Engineer: The target is the phosphate-specific transport system accessory protein PhoU from a Gammaproteobacteria bacterium: MNTVTEQQHTLRRYDKELIKLKNQVEKMGEHVSSQIDLVVDQLDDSPQTMDFEEVFENDISINGMEVKASKTVIRLLAKQAPVGKDLRFIIAVSRIVSELERIGDEVVTIAHSFEEHARPSPCIDNAIEVSVTGLMSSAKNLLDRALLAAHNEDIETAANMMEKHLHKEGTYYQDAEKLVGCIKEHHESLDESFTAALQVNSLKRICDHICNICEHSVFLVSGEDIRHQDDEQD

The starting binder is a nanobody, numbered sequentially rather than by an antibody scheme: QVQLQESGGGLVQPGGSLRLSCAASGFLSSSRSLRWYRQAPGEEREFVAFINNRTGKINYADSVKGRFTISRDNGKNTLYLQMNSLKPEDTAVYFCVARDDFMRDSWGQGTQVTVSS

Here is the predicted structure of the unmutated complex.
């Protein structure tokens, strides 16, 4: 009686901790995606008055979610000896949580850059500011697709996103190249050009982290680290 | 890109009202934000009103606050600008604008509003 009951309670606790970890990473993903929207809304809604307080408060929440998820990972590894797909899930989530926190940091960096620099005259076509805001919206779309692919264990979508990132394909990368070209040709304001370059660099890092999320979700499903493979033949 | 068509402009006496409509070829609700601009003869285009489709936040230029109301009707796929207490300085061509998720603007052709005694 007691031995069987203890085993059943241990299995229920284990399953509860796995579900808890899954919910933690999904909630964290929602917060990071929402943080991007908070920045874009401030840039779109009120070009003369920007308030990023909610962005910074949301970042504190994101950092707390990383700590909580890491504690759940440690408990699972220390107390339950997970194997097989459960072990891969725990490792993949631990890595995805780290990538999400880093995306949050880059979003905060972009928000600070808009606070620190009054909105000077934009470069020709207003392309610098509009393109950075548009790139942020595109990055959110990429993040949401990567997170949905991870949730659904959709390695075909995740691998396709990794391939496009490797070859710099798609509207996001084309728009980033146009912005870099605009900065090079219309750098009459040093502060504006420097700010735009920092923003573009942060956005490139966000895309690298999104690609890493895709990579970790493929590891979860397949048990293979495909970072070292060119799968054009598959 | 959505194609936009404004209507409802015309001649009105000071203190009068007009309601502008903006019809779209694609869903207005799929745009990130919707706007009204105006351009008086010899002047640059001036911001009038804004609505964020994600949050519902609405903003107005100081010159029209309390007199103009922006709204949308998703069932009719139409953006509106209700203009009350019109003044001669409101005389302009009015444009509706849809901004997509990539911050690209689609402009309508414009409709003339003339406020004159």
């Amino acid at each position: 009686m007691n031995t069987v009951t203890e085993q059943q309670h241990t299995l229920r606790r284990y399953d509860k901790e796995l579900i808890k970890l899954k919910n933690q990473v999904e909630k964290m993903g929602e917060h990071v995606s929402s943080q991007i929207d908070l920045v874009v809304d401030q840039l779109d809604d009120s070009p003369q008055t920007m308030d990023f307080e909610e962005v910074f408060e949301n970042d504190i929440s994101i950092n707390g979610m990383e700590v909580k998820a890491s504690k759940t990972v440690i408990r699972l590894l220390a107390k339950q000896a997970p194997v097989g797909k459960d072990l891969r899930f725990i490792i993949a989530v631990s890595r995805i949580v780290s990538e999400l926190e880093r995306i949050g940091d880059e979003v905060v960096t972009i928000a600070h850059s808009f606070e620190e620099h009054a909105r000077p005259s934009p470069c020709i076509d207003n392309a610098i500011e509009v393109s950075v805001t548009g790139l942020m919206s595109s990055a959110k779309n990429l993040l949401d697709r990567a997170l949905l692919a991870a949730h659904n264990e959709d390695i075909e979508t995740a691998a396709n996103m990794m391939e496009k990132h490797l070859h710099k394909e798609g509207t996001y990368y084309q728009d980033a190249e146009k912005l870099v070209g605009c900065i090079k040709e219309h750098h009459e304001s040093l502060d504006e050009s420097f700010t735009a370059a920092l923003q573009v660099n942060s956005l490139k890092r966000i895309c690298d982290h999104i690609c890493n999320i895709c990579e970790h979700s493929v590891f979860l499903v397949s048990g293979e680290d495909i970072r070292h493979q060119d799968d054009e033949q598959d | 890109q959505v194609q936009l068509q404004e209507s409802g402009g015309g001649l009105v006496q000071p203190g009068g009202s007009l309601r502008l409509s903006c019809a779209a070829s694609g869903f207005l609700s799929s745009s990130r934000s919707l706007r009204w601009y105006r351009q008086a003869p010899g002047e640059e285009r001036e911001f009038v009103a804004f609505i964020n489709n994600r949050t519902g936040k609405i903003n107005y230029a100081d010159s029209v606050k309390g007199r103009f109301t922006i709204s949308r009707d998703n069932g009719k796929n139409t953006l509106y600008l209700q203009m009350n207490s019109l003044k001669p300085e409101d005389t302009a061509v009015y444009f509706c604008v849809a901004r997509d998720d990539f911050m690209r603007d689609s402009w309508g052709q414009g409709t003339q509003v003339t406020v004159s005694s």

How does it sit?

Analyst: All structures and binding outcomes here are computational estimates, not measurements. The nanobody covers an acidic, mostly helical patch. Its R32 and R54 form salt bridges with target D37 and D41, while its R35 and R99 pair with target D44. In CDR3, F102 and M103 rest on a second helical stretch, around target T133 to S138.

Engineer: What happens with binder mutations R32K and D101Y?

Analyst: R32 in CDR1 bridges to target D37 and D41 and lies against V40; D101 in CDR3 has a backbone hydrogen bond with target S137. The design ranks far lower, with no reliable pose. Lysine may not span both acids as arginine does, but either mutation could be responsible.

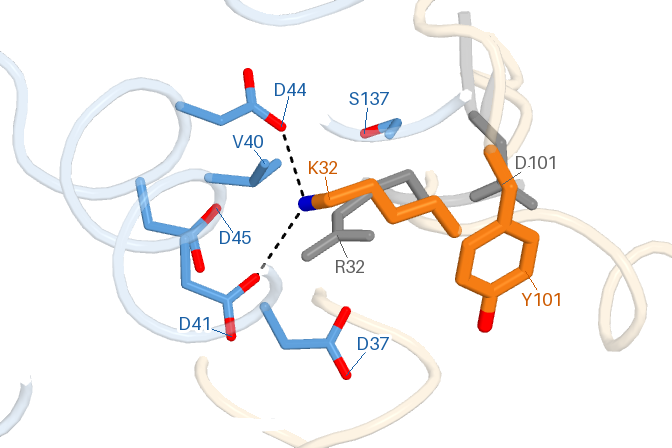
R32K and D101Y near target D37, D41 and S137, with old side chains gray, new ones orange and target residues blue. The close-ups each come from a single predicted structure, whose polar contacts are dashed; the text counts only contacts that most of the models share.

Engineer: And F50Y in CDR2?

Analyst: F50 rests against target D44 and D45. Tyrosine is predicted to bind better, so this becomes the parent sequence, the base for further mutations. The ring keeps both contacts and adds a hydrogen bond to target D44, suggesting that a hydroxyl suits these carboxylates.

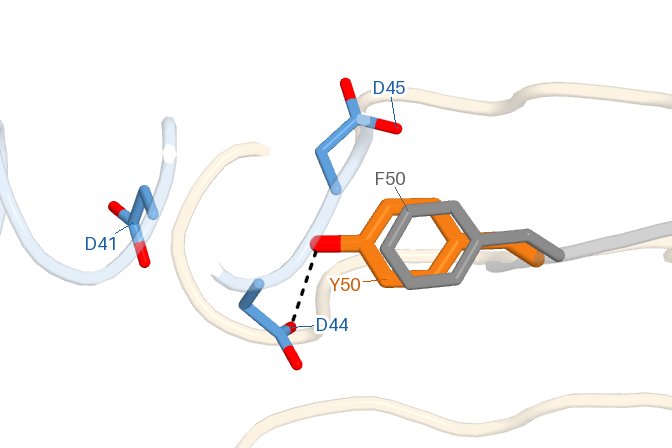
F50Y beside target D41, D44 and D45.

Engineer: What about D101P with D105Q, both in CDR3?

Analyst: D101 has its backbone bond with target S137, and D105 has no lasting target contact. The pair ranks higher and is carried forward. P101 keeps the bond, binder R32 and R99 gain hydrogen bonds to the target backbone at D37 and D44, and binder F102 reaches target N141. Proline may steady the loop, and shedding negative charge may help near an acidic surface, though neither mutation can be credited alone.

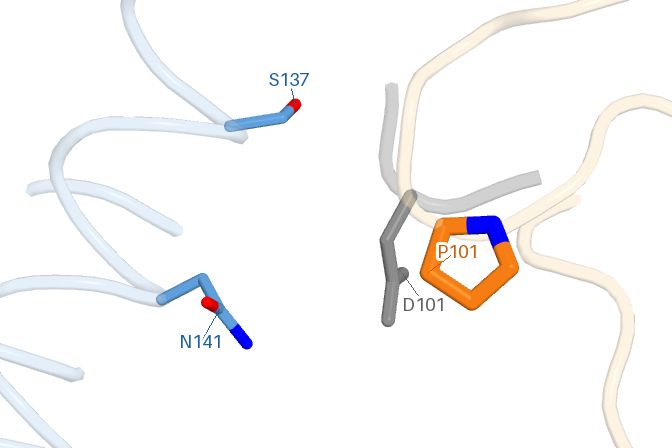
D101P near target S137 and N141.

Engineer: Suppose that position then takes P101V?

Analyst: P101 holds the backbone bond with target S137. Valine ranks lower, so proline stays. V101 only grazes that serine, and binder R99 loses its bond to the backbone of target D44, consistent with proline's ring setting a useful loop shape.

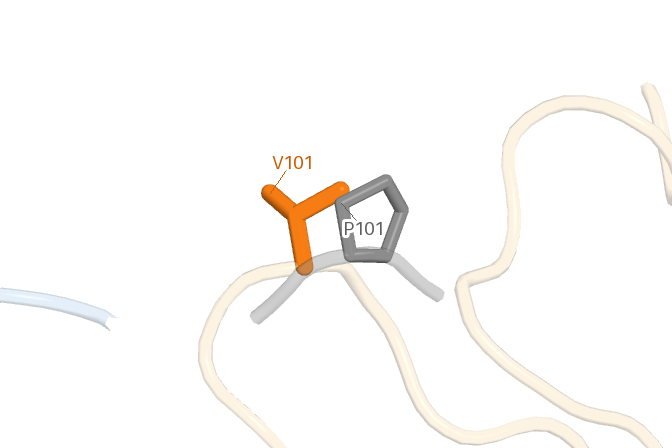
P101V in the binder, with no target residue close enough to be drawn.

Engineer: How do Y50K and N59Y fare in CDR2?

Analyst: Y50 hydrogen-bonds to target D44 and lies against D44 and D45, while N59 hydrogen-bonds to target D45. This design is predicted to bind far worse. No dependable pose emerges to explain it, but adding positive charge near acids is evidently no guarantee.

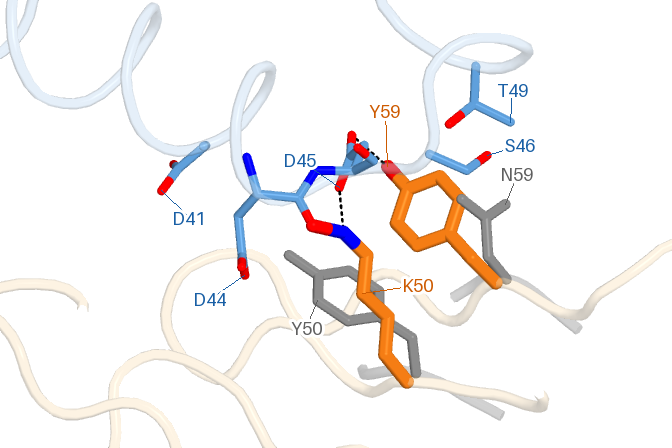
Y50K and N59Y near target D44, D45 and S46.

Engineer: And Y50N with K57A?

Analyst: These replace the tyrosine on target D44 and D45 and a CDR2 lysine that forms a salt bridge with target D45. The design ranks higher and becomes the parent sequence. Both new side chains hardly reach the target, and the pose shifts. Binder framework residue F47 meets target P47, binder N52 bonds to target D45, and binder F102 settles against target S137. Binder N59 and R99 each give up a hydrogen bond. Smaller side chains may together allow better seating.

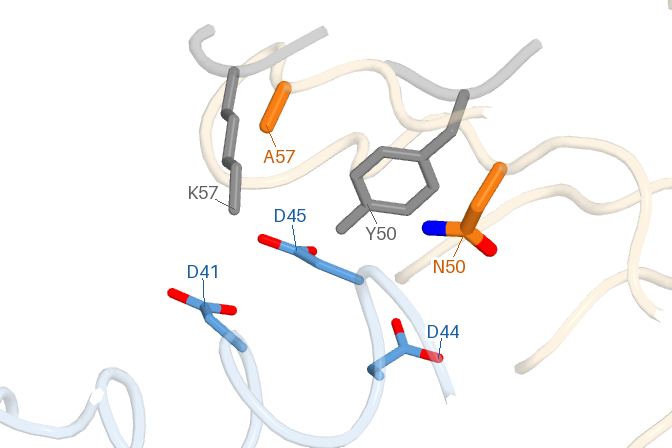
Y50N and K57A near target D41, D44 and D45.

Engineer: What do N50F and P101G do?

Analyst: In the parent sequence, N50 only brushes target D44 and D45, as P101 does target S137. The result ranks far lower. F50 presses against both acids and G101 skims target S137 and N141, while binder N59 loses target D45 and binder F102 loses target S137. The ring may disturb the seating, or glycine may loosen CDR3.

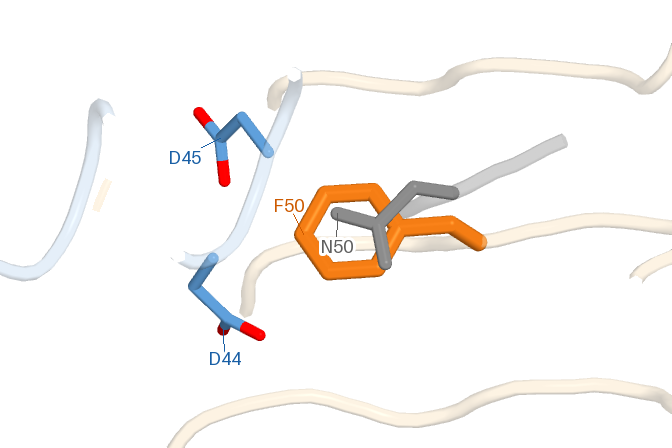
N50F beside target D44 and D45.

Engineer: How about R54N and T55N in CDR2?

Analyst: R54 lies on target D37 and pairs with D37 and D41; T55 scarcely meets target D41. Predicted binding is far worse. N54 hydrogen-bonds to target D41 and N55 leans on it, but the salt bridges go, as does binder F102's contact with target S137. Neutral amides probably cannot replace arginine's reach and charge.

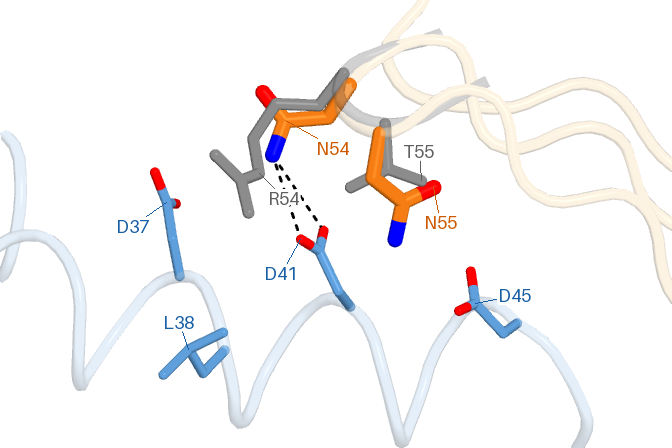
R54N and T55N near target D37, L38 and D41.

Engineer: What does N59R do by itself?

Analyst: N59 nestles against target D45 and S46. Arginine ranks far lower. It reaches the backbone of target D44 and touches P47, but the pose moves. Despite added CDR2 contacts, binder S33 and R35 lose hydrogen bonds to target D44, and binder F47 leaves target P47. The long side chain seems to displace more useful interactions.

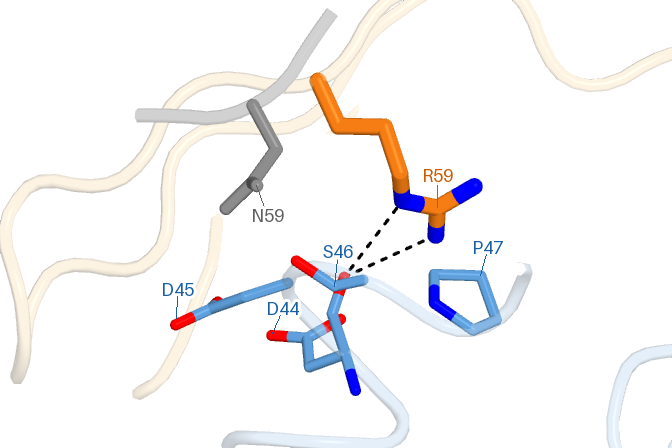
N59R near target D44, D45, S46 and P47.

Engineer: And R35Y together with T55L?

Analyst: R35 in CDR1 grips target D44 through a salt bridge and a bond to its backbone, whereas T55 just grazes target D41. The design is predicted to bind far worse and has no trustworthy pose. Losing that grip is the likelier cause, though leucine may contribute.

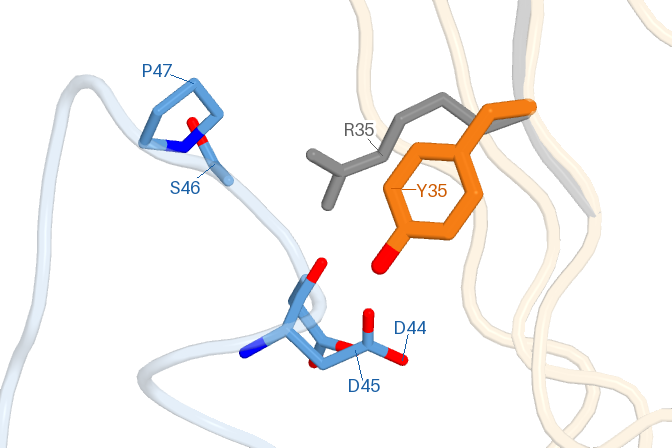
R35Y laid onto the parent sequence's pose, near target D44 and D45.

Engineer: What about M103L in CDR3?

Analyst: M103 fits against target D44, T133 and G134, linking both helical stretches. With leucine, the design ranks far lower. L103 keeps target D44 and T133 but misses G134, the pose shifts, and binder F102 comes off target S137. Methionine's flexible, unbranched chain probably fits where branched leucine cannot.

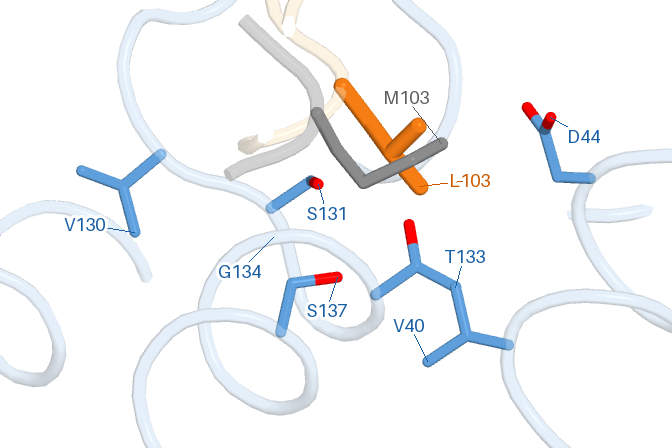
M103L among target D44, T133, G134 and S137.

Engineer: How does R32K behave with N52Y?

Analyst: R32 engages target D37, V40 and D41, and N52 in CDR2 hydrogen-bonds to target D41 and D45. This combination ranks far lower, without a credible pose. Both designs containing R32K fare badly, which casts suspicion on lysine, but each also introduces a bulky tyrosine.

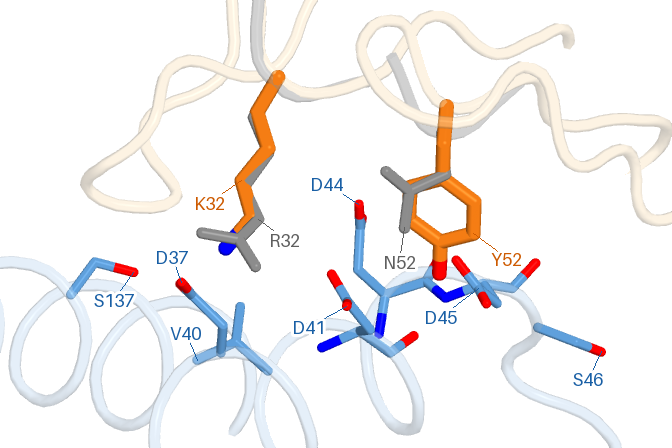
R32K and N52Y laid onto the parent sequence's pose, near target D37, D41 and D45.

Engineer: And R99K in CDR3?

Analyst: R99 forms a salt bridge with target D44. The ranking is about the same, and the parent sequence keeps arginine. K99 preserves the bridge and adds one to target D125, while binder F102 loses target S137. Positive charge seems to matter more here than exact shape.

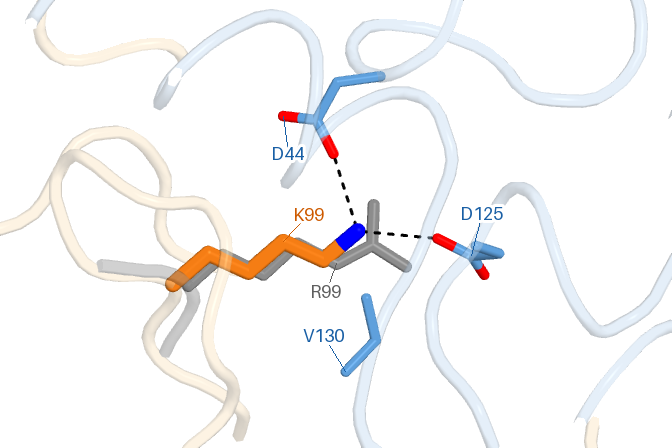
R99K near target D44, D125 and V130.

Engineer: What comes of R54M with F102K?

Analyst: R54 pairs with target D37 and D41, and F102 covers target S137, S138 and N141. The design is predicted to bind far worse, and its placement is uncertain. It removes both a charged anchor and an aromatic surface, and either loss could matter.

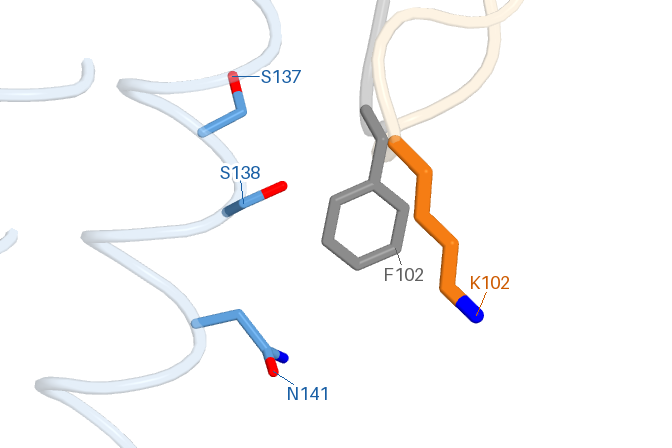
F102K laid onto the parent sequence's pose, near target S137, S138 and N141.

Engineer: And R54L with F102Y?

Analyst: The same salt bridges and ring contacts are involved. This too ranks far lower, with no convincing pose. Every design replacing R54 drops sharply, suggesting that its charge matters, although none changes it alone. Whether tyrosine is tolerated at binder position 102 remains open.

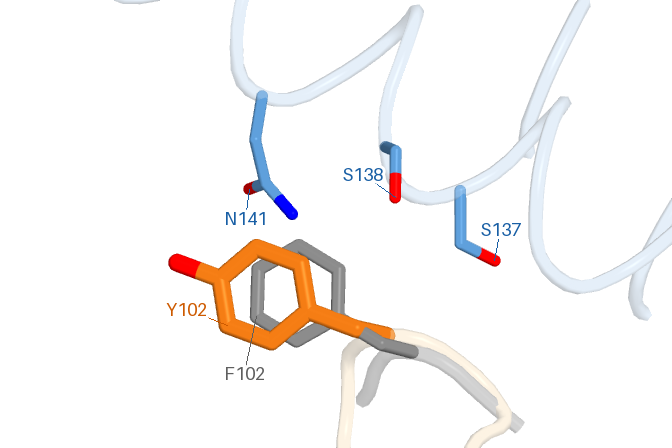
F102Y near target S137, S138 and N141.

Engineer: What does N50F do alone?

Analyst: N50 lightly touches target D44 and D45. Phenylalanine ranks far lower. It lies against both acids, but the pose shifts, separating binder F47, N59 and F102 from target P47, D45 and S137, respectively. This mutation could therefore explain the earlier drop with P101G. Since tyrosine also outranks phenylalanine in the starting background, the trouble may be a wholly nonpolar ring beside carboxylates as much as bulk.

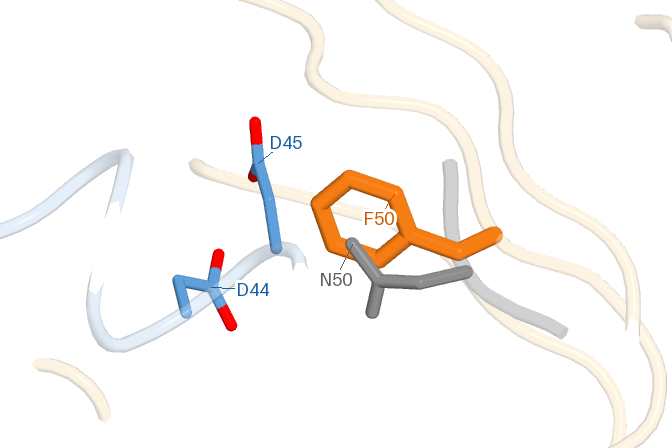
N50F next to target D44 and D45.

Engineer: Which design comes out best overall?

Analyst: The one carrying F50N, K57A, D101P and D105Q relative to the start. It is predicted to bind far better, with a confidently modelled interface: QVQLQESGGGLVQPGGSLRLSCAASGFLSSSRSLRWYRQAPGEEREFVANINNRTGAINYADSVKGRFTISRDNGKNTLYLQMNSLKPEDTAVYFCVARDPFMRQSWGQGTQVTVSS

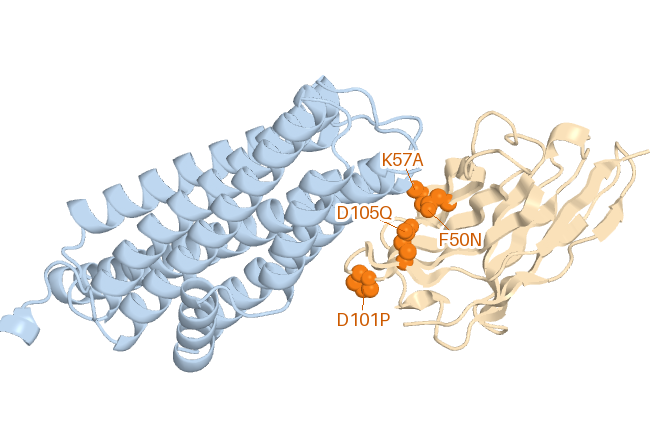
The whole final complex, with the target pale blue, the binder pale orange and side chains that differ from the start as orange spheres.

Engineer: So what does this target want from a binder?

Analyst: The predictions favor well-placed positive charges: binder R32 and R54 facing target D37 and D41, and binder R35 plus arginine or lysine at 99 facing target D44. Small polar S33 and N52 on the binder supply hydrogen bonds to the same acidic patch. For packing, they favor binder M103 on target T133 and G134, binder F102 on target S137, S138 and N141, and binder F47 on target P47.

Around those anchors, they favor compact, neutral binder residues at 50, 57 and 59, with proline at 101. They disfavor phenylalanine at 50, arginine at 59, valine at 101 and leucine at 103. Replacing the arginines at 32, 35 or 54 also looks risky, though that evidence comes from paired mutations. An added contact appears worthwhile only when the rest of the interface stays seated.